Researcher: Which surface does this 80-residue minibinder cover on its target, a bacterial molybdopterin synthase sulfur carrier subunit?

Target: MGPAPTITIHVPGPLRTYCAGAAQLSISAHTVRAALEDLEWSQSALYRNVCDETGTLRRHLNVFVNADNVRDLDGIDTTLTPGDVLTILPAVSGG

Starting binder: SIYEEIIRGNGSEVRRHFIEEGEVSYFTLLYIDKNGNKILVNFDYDVEKDTVEVVFLFKDTNSVEIVTYPFDEFISIASQ

Backbone model:
Amino acid sequence: MGPAPTITIHVPGPLRTYCAGAAQLSISAHTVRAALEDLEWSQSALYRNVCDETGTLRRHLNVFVNADNVRDLDGIDTTLTPGDVLTILPAVSGG
Amino acid sequence: SIYEEIIRGNGSEVRRHFIEEGEVSYFTLLYIDKNGNKILVNFDYDVEKDTVEVVFLFKDTNSVEIVTYPFDEFISIASQ
Repeated sequence: MGPAPTITIHVPGPLRTYCAGAAQLSISAHTVRAALEDLEWSQSALYRNVCDETGTLRRHLNVFVNADNVRDLDGIDTTLTPGDVLTILPAVSGG
Repeated sequence: SIYEEIIRGNGSEVRRHFIEEGEVSYFTLLYIDKNGNKILVNFDYDVEKDTVEVVFLFKDTNSVEIVTYPFDEFISIASQ
């Protein structure tokens, strides 16, 4: 497996208080799971608001790899490529 | 632009959330263009900067674009 790709996590405004106001974080990870594990150590307050105590994404949140909801892919085992943007958004309740 | 067109297309919901109800500063809507392409659009108001950050998730190209507008400009677009 080659070096972990560098990706961007776009943090929604309501969660930025948990990562010192940062709108975006740069992380190197091969999968969404690895990116979340990095957050568990590097941005623990943000992590606790994105994932529950079992490491599962909270039900009211979705994570997108670019425009694809990971729930429609391989979940948190979804593979990342360099330049991917992970966007954390609330689950859509209407349109 | 395509960004302004999408914002305008959701104009009534944008005005409802930001002007009429006034209590919601963060929300997501679905826009479907004339060809059936889905764009998920997130609106995030920053009260300190008086700006709206708009995240566009373009399903057809699997791309994400993020554009920030001054609030007055954003509302003007949404009201056209």

Modeller: The binder's strands lie across target strand residues H10, F64, V85 and L89. They also reach the target's helical G13, P14 and R16, and its loops at A67, D68 and V92. All structures and binding effects here are computed predictions, not experimental findings.

Researcher: With the start as our working design, would swapping in N42V improve binding?

Modeller: No, it is predicted to be a lateral change. Valine on the binder's second strand rests against target L89, as asparagine does. Binder K59 gains contact with target A67, without net benefit.

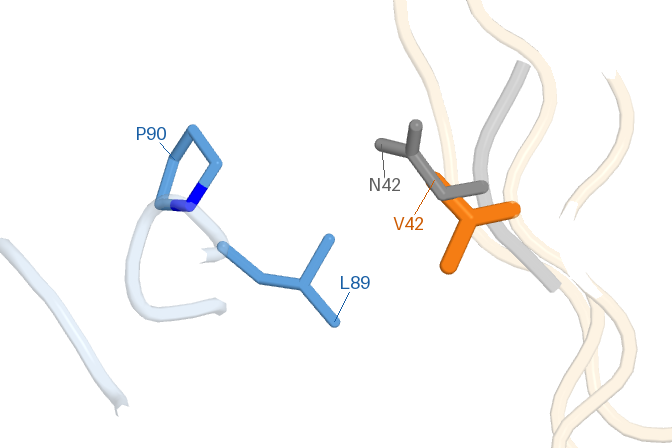
N42V near target L89 and P90, with the old side chain gray, the new one orange and target residues blue. The close-ups each come from a single predicted structure, whose polar contacts are dashed; the discussion ignores those that don't recur across predictions.

Researcher: Does N42H+V64L tend to improve or spoil binding?

Modeller: Neither, in the predictions. Binder H42 reaches target P90 as well as L89, and L64 on the binder's fourth strand still meets target V85. Meanwhile, binder Y26 loses touch with target P12.

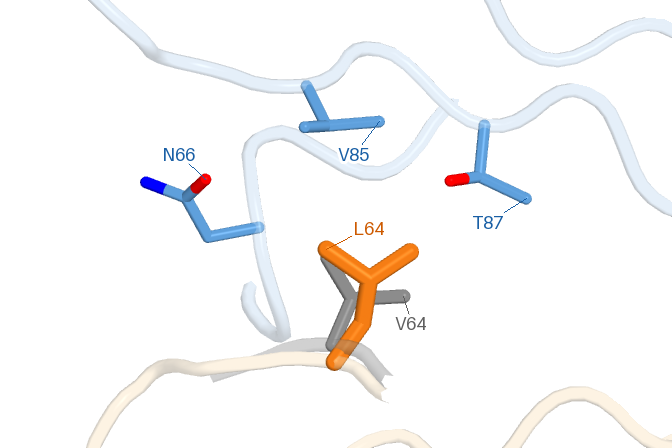
V64L beside target N66, V85 and T87.

Researcher: Would L57E likely compromise the binder's hold?

Modeller: Yes, the predicted hold is far weaker. Leucine on the binder's third strand sits against target F64 and A67, whereas the glutamate design has no reliable placement. Burying a charge on that nonpolar patch is probably costly.

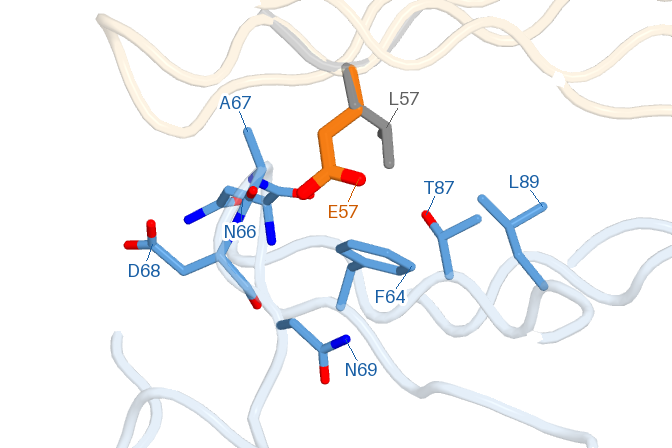
L57E laid onto the earlier design's pose, near target F64, A67, T87 and L89.

Researcher: How does N62V+V64F change affinity?

Modeller: It is expected to lower it sharply. Binder N62, on the fourth strand, hydrogen-bonds to target D68 and the A67 backbone, which a valine side chain cannot do. Phenylalanine adds bulk where binder V64 meets target V85. The resulting arrangement is uncertain, and either edit could be responsible.

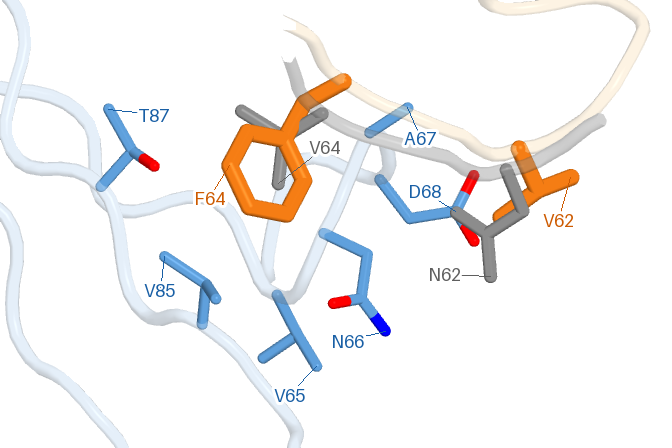
N62V+V64F with target A67, D68, V85 and T87.

Researcher: Would replacing the working design with the L57N variant be an improvement?

Modeller: No, a large predicted setback. Asparagine keeps contact with target A67 and hydrogen-bonds to the target's N66 backbone, but leaves F64. Together with L57E, this suggests that covering the aromatic ring matters, and that even a neutral polar group substitutes poorly.

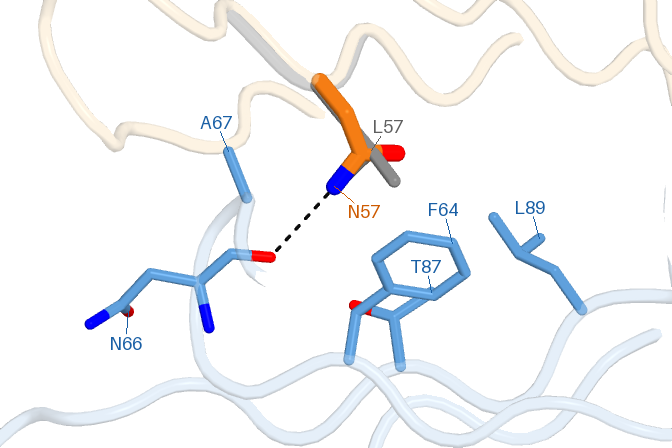
L57N among target F64, N66 and A67.

Researcher: Does F27I tend to help or harm binding?

Modeller: It helps in the predictions, and this becomes the working design. Neither side chain at this first-strand position touches the target steadily, and binder Y26 loses contact with target P12, so the contacts do not explain the gain.

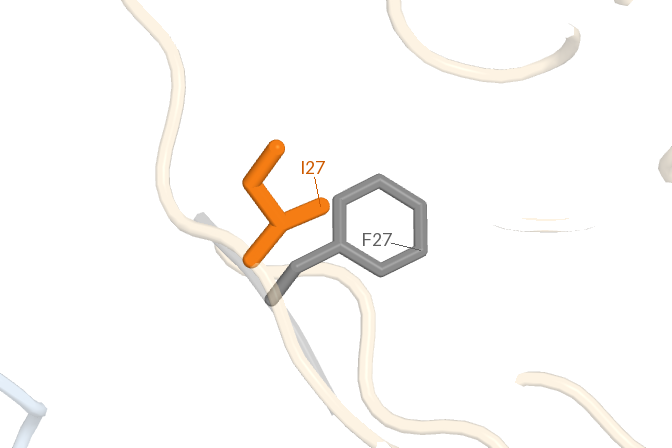
F27I, with no target residue close enough to draw.

Researcher: Is V55H+K59S likely to loosen the hold?

Modeller: Yes, the modelled hold weakens greatly. Binder V55, on the third strand, only grazes target H10 and T87, while histidine settles against H10. Serine in the binder's loop gives up lysine's salt bridge to target D68 and just brushes A67. Losing that charge pair may hurt, but neither edit is isolated.

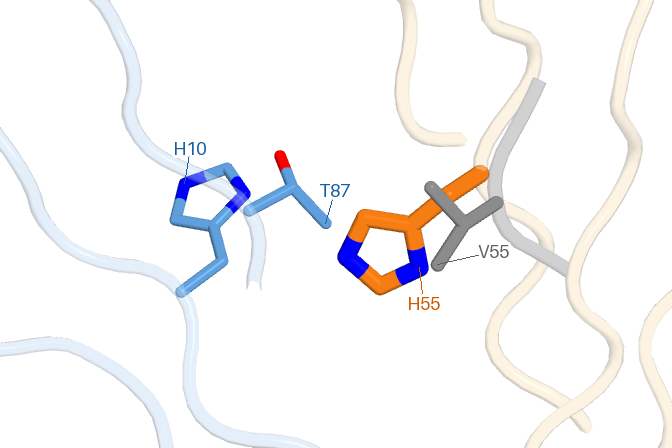
V55H facing target H10 and T87.

Researcher: What does N42S do to affinity?

Modeller: Predicted affinity stays about the same. Serine touches target L89 just as asparagine, valine and histidine do, so this contact seems undemanding about size and polarity.

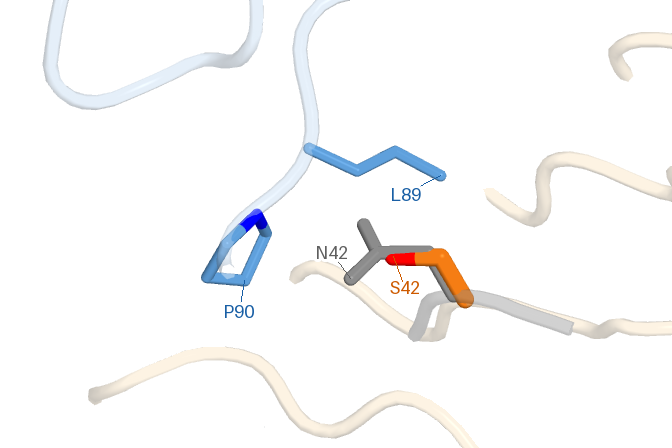
N42S beside target L89 and P90.

Researcher: Would switching to D44Q improve on the working design?

Modeller: No, it is a predicted setback. Both side chains hydrogen-bond from the second strand to the target's G13 backbone, and binder N62 even gains a bond to the target's D68 backbone. Aspartate's shorter reach, or its negative charge near target R16, may suit the site better.

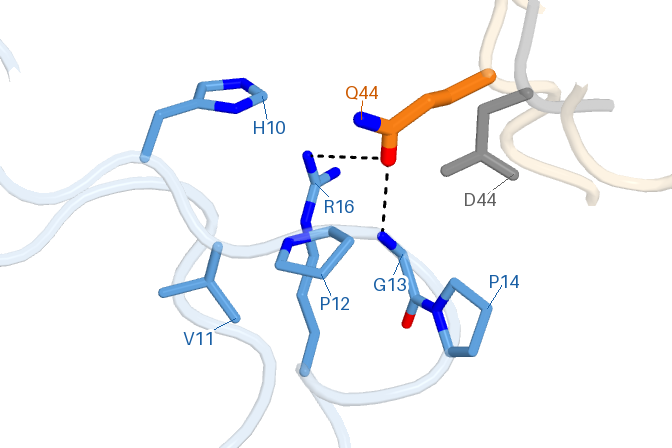
D44Q near target G13, P14 and R16.

Researcher: Does N62L tend to strengthen or spoil binding?

Modeller: It spoils predicted binding badly. Asparagine's hydrogen bond to the target's A67 backbone disappears, and leucine merely skims target N66, A67 and D68. Since the side chains are similar in size, the missing amide is the likely cause.

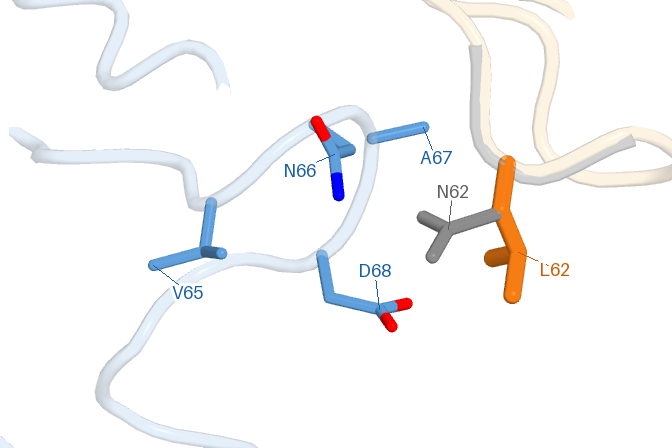
N62L alongside target N66, A67 and D68.

Researcher: Would Y26P+K38E compromise the hold?

Modeller: Unlikely; the hold is predicted to tighten, and both edits join the working design. Proline in the binder's loop keeps tyrosine's contacts with target P14 and P90, and binder V64 gains target N66. Binder position 38, on the second strand, has no lasting target contact either way. Proline may stiffen the loop, but the charge reversal could also contribute.

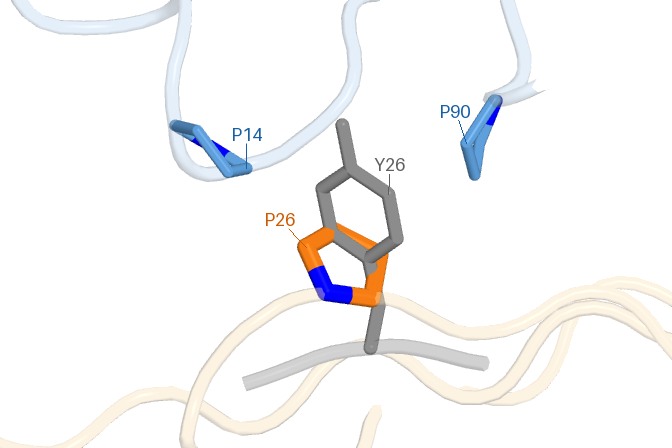
Y26P with target P14 and P90.

Researcher: How does N62Y affect affinity?

Modeller: It lowers the computed affinity steeply. Tyrosine leans on target D68 but loses the bond to the A67 backbone. As with leucine, contact alone apparently cannot replace that hydrogen bond.

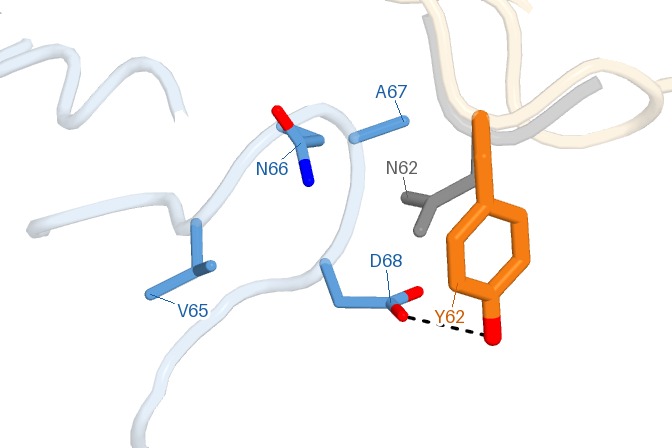
N62Y near target N66, A67 and D68.

Researcher: Would moving to L40I improve binding?

Modeller: Yes, a predicted improvement, and it is carried forward. Both isomers lie against target F64 from the second strand. Elsewhere, binder I27 now meets target S93, and binder T28 meets target P90. Isoleucine favors strands, so it may help seat the sheet.

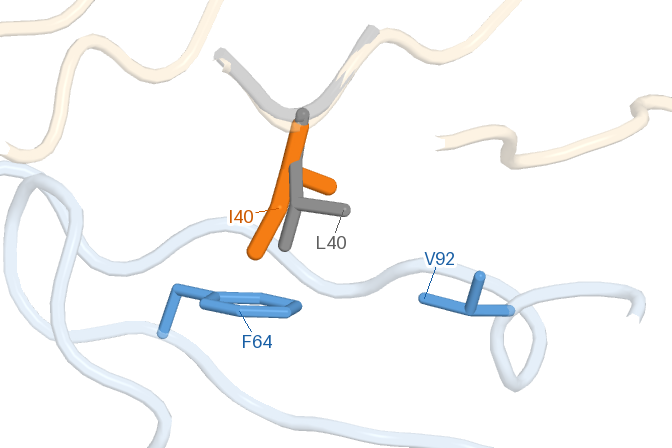
L40I beside target F64 and V92.

Researcher: Does L57F+I66Y tend to improve or spoil binding?

Modeller: It is predicted to spoil it severely. Binder F57 keeps target F64 and A67 and adds T87 and L89. Binder Y66, on the fourth strand, keeps target H10 and hydrogen-bonds to T87. Binder K59 gains a bond to target A67, but binder T28 loses its packing against target P90. Either larger ring might disturb the fit despite the added contacts.

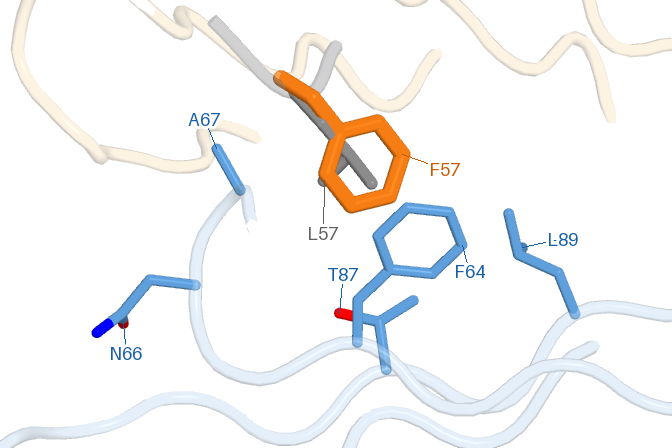
L57F among target F64, A67, T87 and L89.

Researcher: Would V24T+Y45R weaken the hold?

Modeller: Unlikely; the modelled hold stays about the same. These binder positions, in a loop and the second strand respectively, make no consistent target contact before or after.

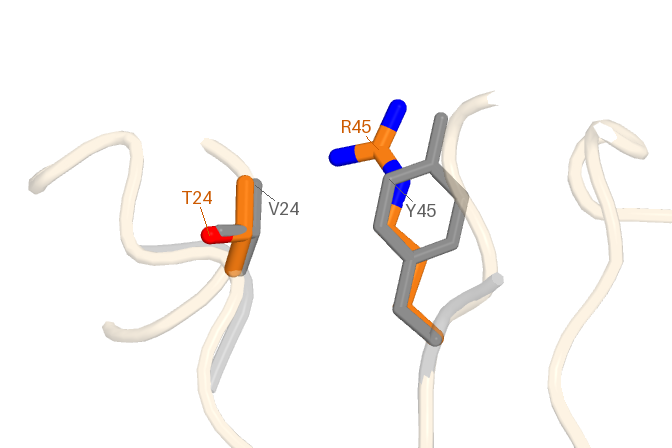
V24T+Y45R, with no target residue near enough to draw.

Researcher: How does D44H change affinity?

Modeller: Expected affinity falls a long way. Histidine rests on target G13 and P14 without aspartate's bond to the G13 backbone, and binder T28 loses its packing against target P90. Removing both charge and bond may explain why it fares worse than glutamine.

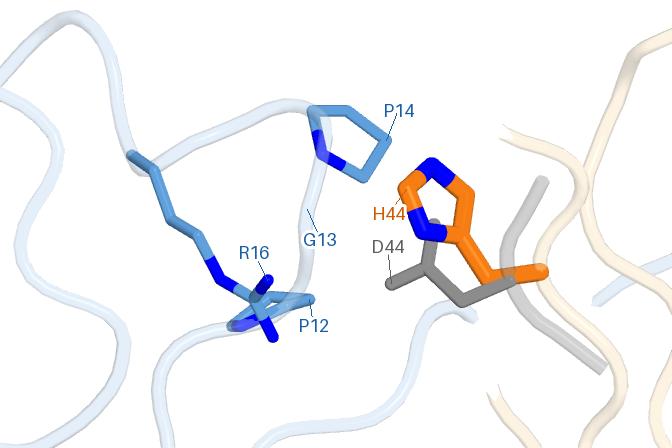
D44H near target P12, G13, P14 and R16.

Researcher: Would swapping in E53I improve the working design?

Modeller: No, a major predicted setback. Glutamate on the third strand hydrogen-bonds to target H10 and forms a salt bridge with R16, while isoleucine scarcely reaches either. Binder D44 pairs with target R16 instead and binder V55 meets target H10, apparently without compensating. Binder I27 and T28 also lose target S93 and P90, respectively.

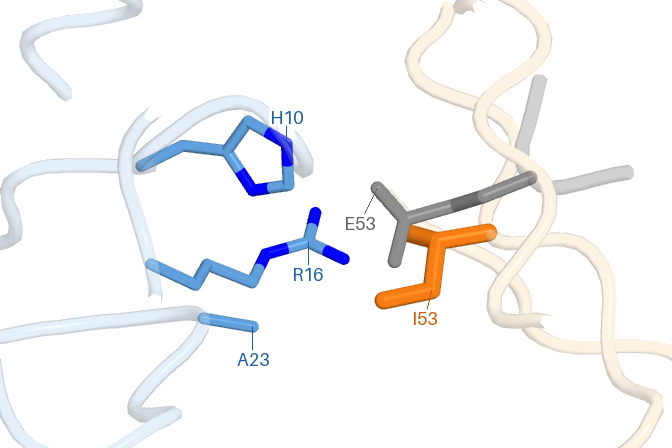
E53I with target H10, R16 and A23.

Researcher: Which design is best overall?

Modeller: The one carrying Y26P+F27I+K38E+L40I, which has a confidently modelled interface and is predicted to bind far better than the start.

Final binder: SIYEEIIRGNGSEVRRHFIEEGEVSPITLLYIDKNGNEIIVNFDYDVEKDTVEVVFLFKDTNSVEIVTYPFDEFISIASQ

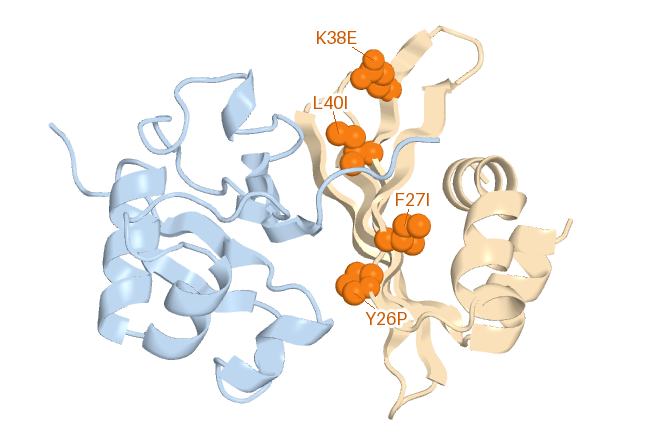
The whole final complex, with the target pale blue, the binder pale orange and side chains that differ from the start as orange spheres.

Researcher: What does this target want from a binder?

Modeller: The predictions favor aliphatic side chains against target F64, supplied by binder L57 and I40. Around them, they favor specific polar partners: binder N62's amide for the target's A67 backbone, binder D44's short acid for the target's G13 backbone, and binder E53 for target H10 and R16.

They also favor binder I27 and, on evidence from paired edits only, P26 with E38, and K59 opposite target D68. Binder position 42 is tolerant. The predictions argue against polar residues at binder position 57, hydrophobic replacements at 53 or 62, and glutamine or histidine at 44. Aromatic rings at 57, 64 or 66 deserve caution, though each appears only alongside another edit.